Antibody Fv variants against a DUF2922 domain-containing protein

The target is a DUF2922 domain-containing protein from Eubacteriales.

Target sequence: MKLWIKTYVGDKITNSIVLSKKGVSRDVFDEMLKEAVDAFDLSTPVVLSQHFHHFANYNSVKFLPRDFVEPVDFDKLVVENVKED

Starting Fv, numbered sequentially along each chain: VH: DVQLQESGPSLVKPSQTLSLTCSVTGDSSNILNWSWIRKFPGNRLEYMGFVDQDGETEYNPSLKSRISITRDTSKNQYYLDLNSVTTEDTATYYCANGSLEYWGQGTLVTVSA VL: DIVLTQSPATLSVTPGNSVSLSCRASQSVDDYLHWYQQKSHESPRLLIKYASQSLSGIPSRFSGSGSGTDFTLSINSVETEDFGMYFCQQDLGSLSTFGGGTKLEIK

Backbone model:
């Protein structure tokens, strides 16, 4: 699974990372998300089952400031499943 | 592109199990979840549930004691079993991907004595 | 359970006129609201995703608006091929639900 993980302020990307790992499970998703937010110097958002289900259905999911325990300075964090070469 | 096609019996007797197959052809490499939806007479749509890549499922609570959605990844096929059917289960049944962008043609299943 | 209520149930229109179809959610679904068209003897067709996002291959006369609980599908200058059923669908929760549909028919 190859993920493009970004934060936005308005239309501007403020953080960006591309990660690749084998597998497509919820555990792999959680691990990749944690790696990305660690790289952005952010806490991990609260991930509910509907976040992962939406990601699995649409190859994309967003996390809003309300999904983070600590205040954040971006409008959304987007996890996008991109097609591997 | 991806194509989906439902197959199975068009007539099922009450109290029996309705069993349908969704066959998927084309490029489905970026599709993770697979869904079943039905349309009743009178144009009401009902989302039935999905199966994911790990074989995990989530079902409509109104069906959860009667429904089973399974997969065979080697055949690229997805299955719907609905137990203990009544005439109220008469509907057109569709398979679709998780985002409901790609749909099969639909198959009408009539439950009648 | 998130209930989607569509109104009107039937909408009669002369081709060339514009229409708006309503979908109201029983609780906020943010922008996780999608619109479908289903013509006779066809499968549903996705028209608008995430309340207002257009899709490749969908005529520009279709547009969506709203967020939270109140959503609208607008069709500018209805064409004869547009007659059929229109459904809204939400997927904020674990499971999707559909509205009861609006039938668009020729006046």
């Amino acid at each position: 699974m190859k993920l493009w993980i970004k934060t936005y302020v308005g239309d501007k990307i403020t953080n960006s990372i591309v990660l690749s790992k084998k597998g497509v499970s919820r555990d792999v998703f959680d691990e990749m998300l944690k790696e990305a937010v660690d790289a952005f110097d952010l806490s991990t958002p609260v991930v509910l089952s509907q976040h992962f289900h939406h990601f699995a259905n649409y190859n994309s999911v967003k996390f809003l400031p309300r999904d983070f325990v600590e205040p954040v300075d971006f409008d959304k964090l987007v996890v996008e499943n991109v097609k591997e070469d | 592109d991806v194509q989906l096609q439902e197959s199975g019996p068009s007539l099922v007797k009450p109290s029996q199990t309705l069993s349908l197959t969704c066959s998927v052809t084309g490029d489905s490499s970026n599709i993770l979840n697979w869904s079943w939806i039905r349309k009743f007479p009178g144009n009401r749509l009902e989302y039935m549930g999905f199966v994911d890549q790990d074989g995990e499922t989530e079902y409509n609570p109104s069906l959860k004691s009667r429904i089973s959605i399974t997969r065979d990844t080697s055949k690229n096929q997805y299955y719907l079993d609905l137990n203990s059917v009544t005439t109220e289960d008469t509907a057109t049944y569709y398979c679709a991907n998780g985002s409901l962008e790609y749909w099969g043609q639909g198959t009408l299943v009539t439950v009648s004595a | 359970d998130i209930v989607l209520t569509q109104s009107p149930a039937t909408l009669s229109v002369t081709p060339g006129n514009s229409v708006s179809l309503s979908c109201r959610a029983s609780q906020s679904v943010d922008d996780y609201l999608h619109w479908y068209q289903q013509k006779s003897h066809e499968s549903p067709r996705l028209l608008i995703k995430y309340a207002s996002q257009s899709l490749s291959g969908i005529p520009s006369r279709f547009s969506g608006s709203g967020s939270g609980t109140d959503f609208t599908l607008s069709i500018n200058s209805v064409e004869t091929e547009d007659f059929g059923m229109y459904f809204c669908q939400q997927d904020l929760g674990s499971l999707s639900t559909f509205g009861g549909g609006t039938k668009l028919e020729i006046k």

All structures and reported effects on binding come from computation, not experiment.

1. Heavy-chain p.Gln53Glu alters a CDR-H2 residue that rests against target Val24. With this substitution, the modelled complex seems more loosely bound, and the starting design remains the parent. No reliable pose emerges, but a charge beside nonpolar valine is plausibly unfavorable.

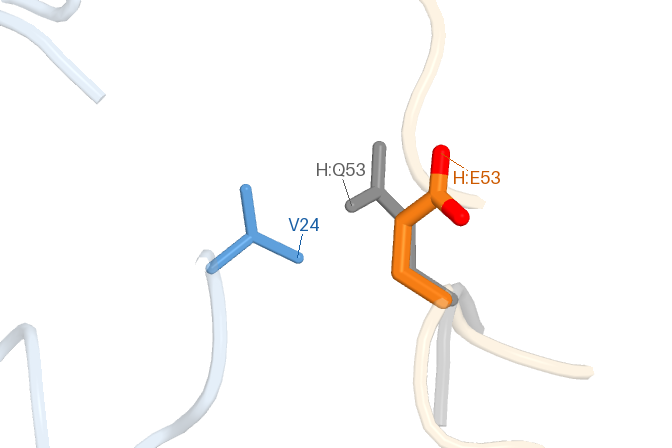
Heavy-chain p.Gln53Glu near target Val24, with the old side chain gray, the new one orange and target residues blue. In every panel, a dashed line is a polar contact in that particular model; the text goes by what most predictions agree on, which may be fewer bonds.

2. Light-chain p.Asp31Asn neutralizes the CDR-L1 salt-bridge partner of target Lys62. The modelled variant is seemingly no different as a binder and is not retained. Asn31 hydrogen-bonds to Lys62, while light-chain Asp30 switches its salt bridge from target Arg66 to Lys62, perhaps compensating.

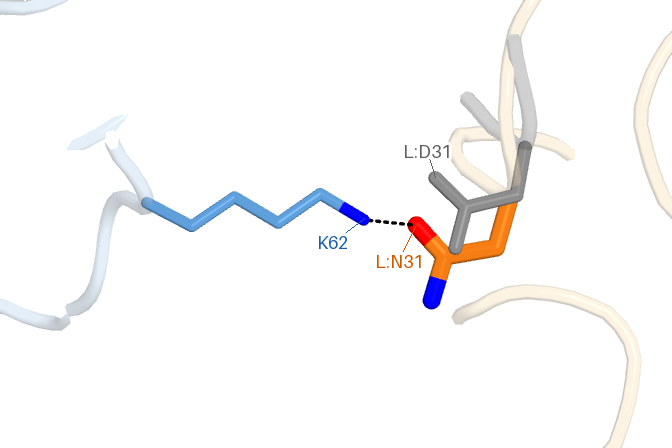
Light-chain p.Asp31Asn beside target Lys62.

3. Heavy-chain p.Asp54Tyr replaces a CDR-H2 residue lying against target Ser25. The Fv is now predicted to bind less readily, so the parent stands. Its placement is uncertain; the ring may be too large for this site.

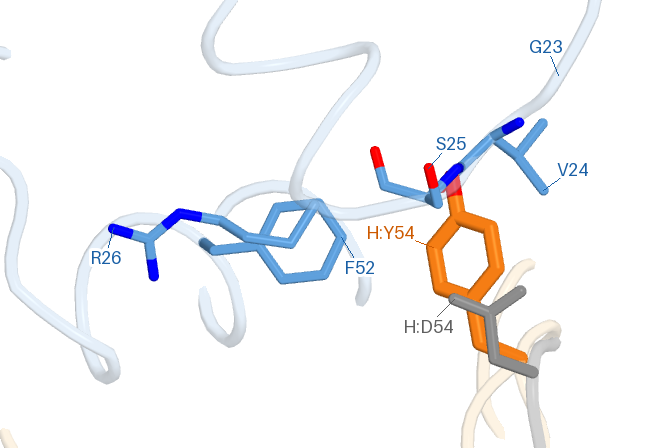
Heavy-chain p.Asp54Tyr, overlaid on the parent's pose, with target Val24, Ser25 and Arg26.

4. Heavy-chain p.Asp54Thr changes the same neighbor of Ser25. Our calculations indicate a roughly neutral effect on complex formation, and the parent is kept. Thr54 only grazes target Val24, suggesting that neither the charge nor the Ser25 contact is essential.

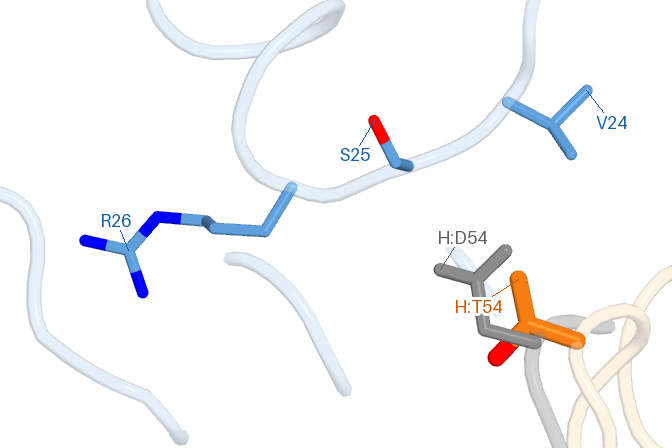
Heavy-chain p.Asp54Thr with target Val24, Ser25 and Arg26.

5. Heavy-chain p.Ser99Phe affects a CDR-H3 residue that contacts target Tyr58 and shares a backbone hydrogen bond with target Asn57. The predicted complex seems looser, and the substitution is dropped. No dependable pose is obtained, possibly because the ring crowds this close backbone approach.

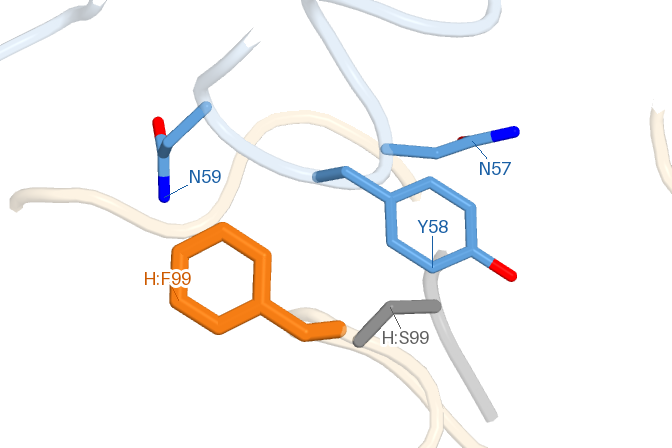
Heavy-chain p.Ser99Phe, overlaid on the parent's pose, with target Asn57, Tyr58 and Asn59.

6. Heavy-chain p.Gly98Ser adds a side chain where CDR-H3 brushes target Asn57. The modelled variant is seemingly a weaker binder and is discarded. Its binding mode is unresolved; the loop may need glycine's small size or backbone flexibility.

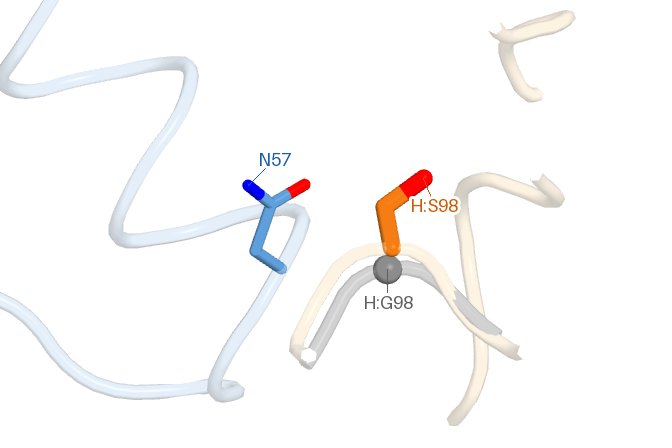
Heavy-chain p.Gly98Ser near target Asn57.

7. Heavy-chain p.Asp54Ser shortens the side chain adjoining target Ser25. The Fv is expected to bind about as before, leaving the parent unchanged. Like threonine, serine makes only marginal contact with target Val24, so small polar residues appear interchangeable here.

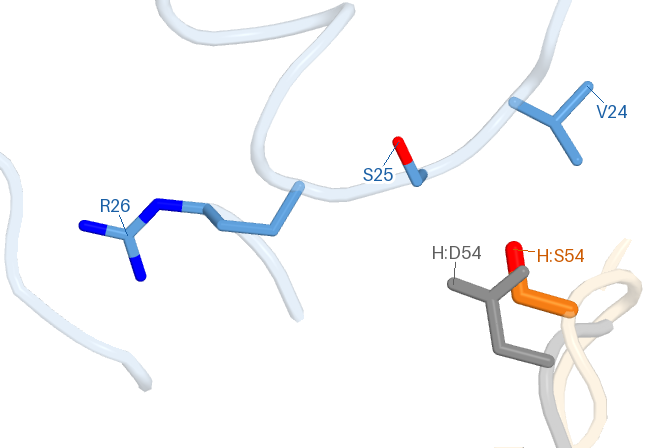
Heavy-chain p.Asp54Ser with target Val24, Ser25 and Arg26.

8. Heavy-chain p.Phe50Glu/light-chain p.Tyr32Asn removes rings that pack against target His53 and Lys62, respectively. Our calculations indicate that the pair disfavors complex formation, and it is not adopted. The model yields no trustworthy pose. Lost aromatic packing is a likely cause, but the two effects cannot be separated.

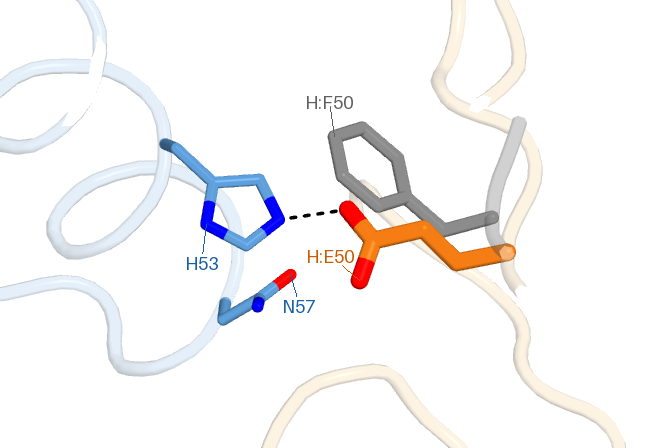
Heavy-chain p.Phe50Glu with target His53 and Asn57.

9. Light-chain p.Asp30Glu lengthens the CDR-L1 residue salt-bridged to target Arg66. With it, the modelled complex seems more tightly bound, and this variant becomes the parent. The bridge persists, and hydrogen bonds form from heavy-chain Asp54 to the target Arg26 backbone and from the light-chain Asp91 backbone to target His54. Heavy-chain Ser99 loses its Asn57 bond, and light-chain Tyr50 leaves His54. The extra reach may let the Fv settle differently.

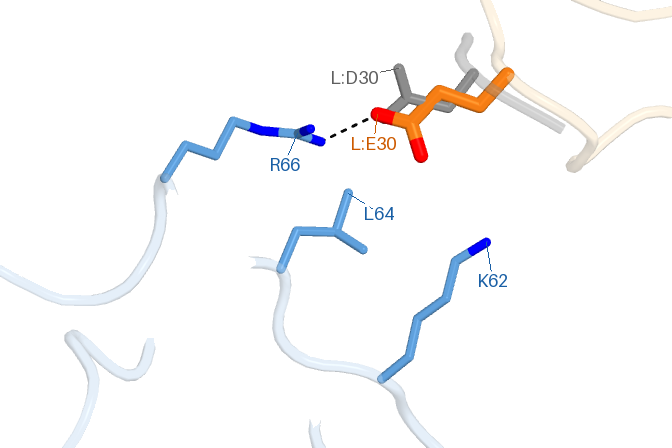
Light-chain p.Asp30Glu with target Lys62, Leu64 and Arg66.

10. Heavy-chain p.Asn30Arg replaces a CDR-H1 residue that only skims target Asn59 in the current parent. The modelled variant is seemingly a stronger binder and is carried forward. Arg30 bonds through its backbone to Asn59, packs against target Asn59 and Lys83, and hydrogen-bonds to the backbone of target Asn81 and Val82. Its length and multiple donors probably bring this C-terminal stretch within reach.

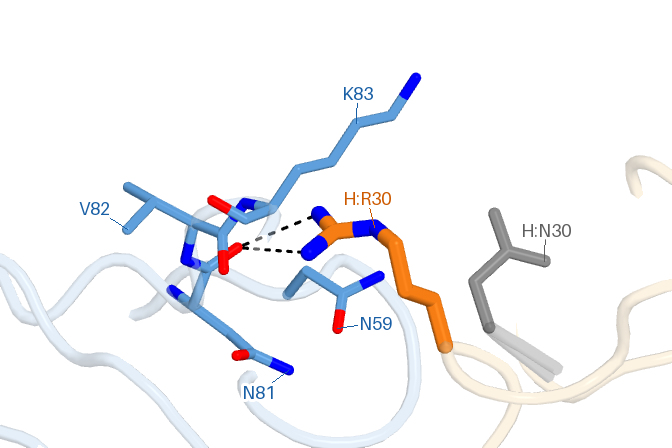
Heavy-chain p.Asn30Arg with target Asn59, Asn81, Val82 and Lys83.

11. Heavy-chain p.Gly98Ile introduces a branched side chain at the glancing contact with target Asn57. The Fv is predicted to bind far less readily, and the parent stays. No credible pose results. Alongside the serine variant, this suggests a penalty that grows with bulk.

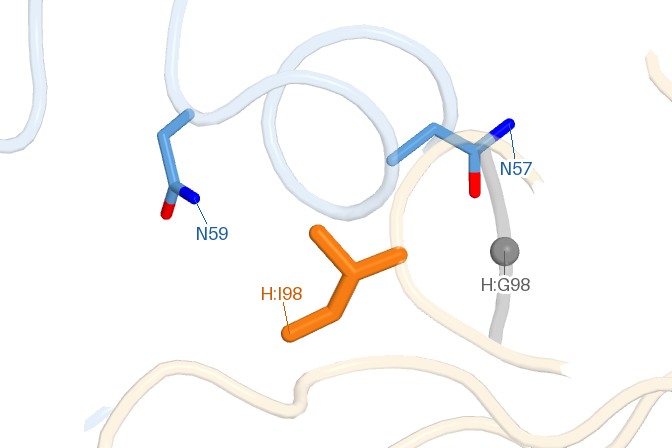
Heavy-chain p.Gly98Ile, overlaid on the parent's pose, with target Asn57 and Asn59.

12. Heavy-chain p.Arg30Tyr/p.Leu32Ala changes the arginine that engages target Asn59 and Asn81 to Lys83, and the leucine lying on target Val24 and Ala56. Our calculations indicate that this strongly disfavors complex formation, so neither is kept. The pose is undetermined. Loss of arginine's hydrogen bonds, leucine's nonpolar surface or both could be responsible.

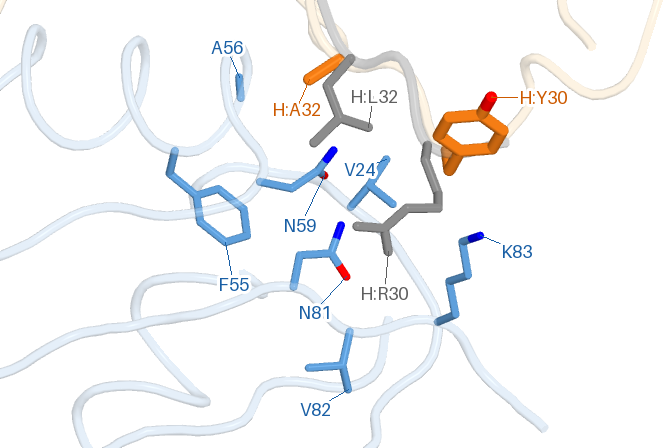
Heavy-chain p.Arg30Tyr/p.Leu32Ala, overlaid on the parent's pose, with target Val24, Ala56, Asn59 and Asn81 to Lys83.

13. Heavy-chain p.Phe50Leu exchanges the ring against target His53 for an aliphatic group. The predicted complex seems more loosely bound, and the parent is retained. Leu50 scarcely reaches His53, and heavy-chain Gln53 loses contact with target Phe52. Hydrophobicity alone appears insufficient; a flat ring probably suits the histidine better.

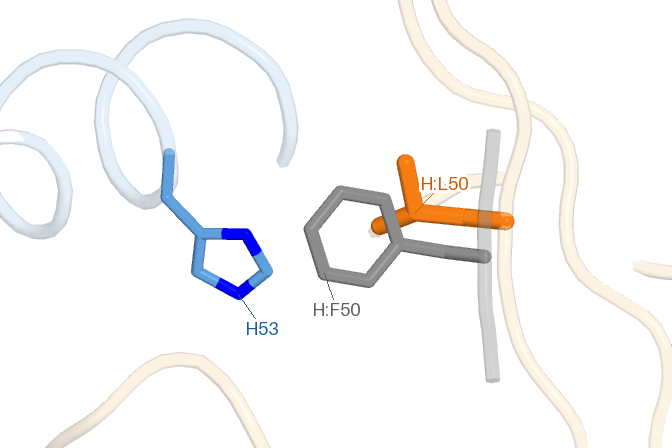
Heavy-chain p.Phe50Leu beside target His53.

14. Heavy-chain p.Gln53Val/p.Ser99Ala replaces two polar residues. In the parent, Gln53 contacts target Val24 and Phe52 and hydrogen-bonds to the Val24 backbone, while Ser99 rests on target Tyr58. The modelled variant is seemingly a stronger binder and becomes the parent. Val53 keeps both packing contacts without the bond, and Ala99 touches target Asn57 as well as Tyr58. Target His53 gains hydrogen bonds from heavy-chain Asn33 and the light-chain Ser94 backbone, and Asn57 gains one from the heavy-chain Gly98 backbone. Compact nonpolar groups may allow a closer fit, although neither substitution can be credited alone.

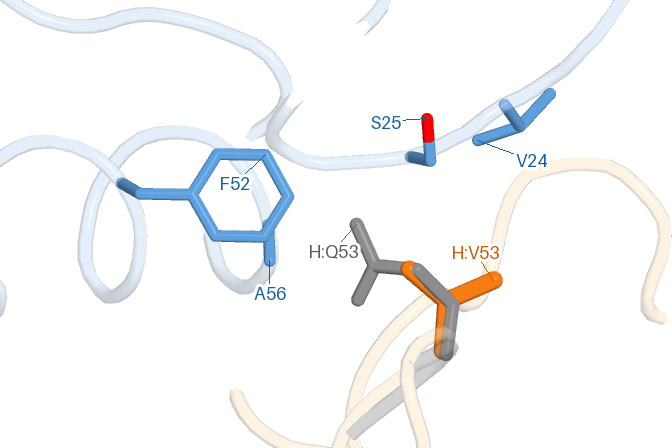
Heavy-chain p.Gln53Val with target Val24, Ser25, Phe52 and Ala56.

15. Light-chain p.Leu92Thr alters a CDR-L3 residue whose backbone hydrogen-bonds to target His54. The Fv is now expected to bind less readily, and the variant is set aside. Thr92 makes only faint contact with target Gln50 and His54, and light-chain Gly93 also loses its backbone bond to His54. Heavy-chain Arg30 shifts its packing from target Asn59 to Asn81. Threonine's β-branching may distort the light-chain loop.

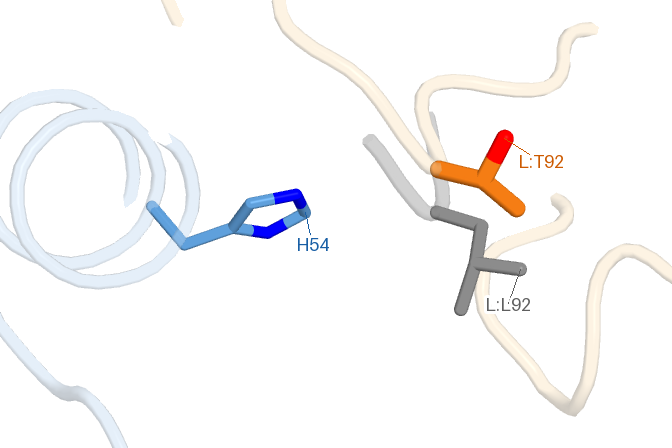
Light-chain p.Leu92Thr near target His54.

16. Heavy-chain p.Leu32Tyr enlarges the CDR-H1 residue covering target Val24 and Ala56. Our calculations indicate that it favors complex formation, and it is retained. Tyr32 preserves both contacts and adds a hydrogen bond to target Asn81, probably because its ring covers the nonpolar patch while its hydroxyl reaches a polar partner.

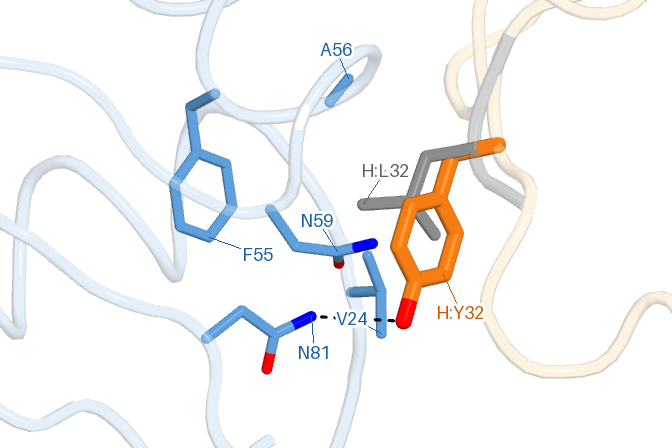
Heavy-chain p.Leu32Tyr with target Val24, Phe55, Ala56, Asn59 and Asn81.

Variant 16 is the best design overall, combining heavy-chain p.Asn30Arg/p.Leu32Tyr/p.Gln53Val/p.Ser99Ala with light-chain p.Asp30Glu. Its interface is confidently modelled, and it is predicted to bind far better than the starting Fv.

Final sequence: VH: DVQLQESGPSLVKPSQTLSLTCSVTGDSSRIYNWSWIRKFPGNRLEYMGFVDVDGETEYNPSLKSRISITRDTSKNQYYLDLNSVTTEDTATYYCANGALEYWGQGTLVTVSA VL: DIVLTQSPATLSVTPGNSVSLSCRASQSVEDYLHWYQQKSHESPRLLIKYASQSLSGIPSRFSGSGSGTDFTLSINSVETEDFGMYFCQQDLGSLSTFGGGTKLEIK

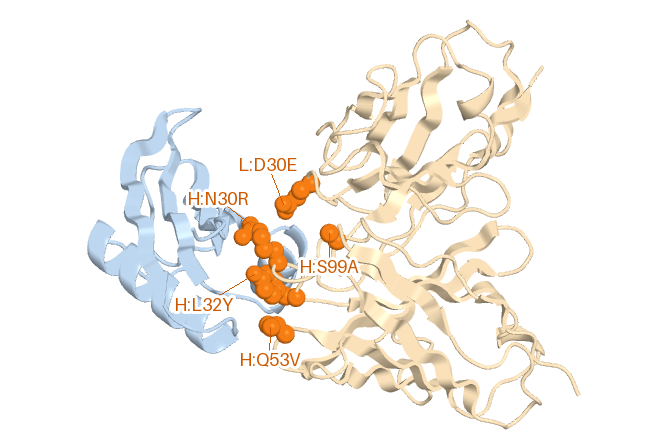
The final complex, with the target pale blue, the Fv pale orange and side chains that differ from the start as orange spheres.

The predictions favor a binder that fits closely around the target helix bearing His53, His54, Asn57 and Tyr58. Heavy-chain Phe50 and light-chain Tyr32 and Tyr50 supply aromatic packing, while heavy-chain Asn33, light-chain His34 and Asp91, and the CDR-L3 backbone supply hydrogen bonds. Beside Asn57 and Tyr58, the preferred heavy-chain residues are glycine at 98 and a small residue such as alanine at 99.

Around this core, the models favor nonpolar cover for target Val24, Phe52 and Ala56 from heavy-chain Val53 and Tyr32, with the tyrosine also bonding to Asn81. A long hydrogen-bond donor, arginine, suits heavy-chain position 30 near the target's C-terminus. Acidic light-chain residues meet target Arg66 and Lys62, with glutamate preferred at 30 and asparagine tolerated at 31. Heavy-chain position 54 accepts small polar residues.

The calculations argue against a side chain at heavy-chain 98, large rings at 54 or 99, a negative charge at 53, loss of the ring at 50, and threonine at light-chain 92.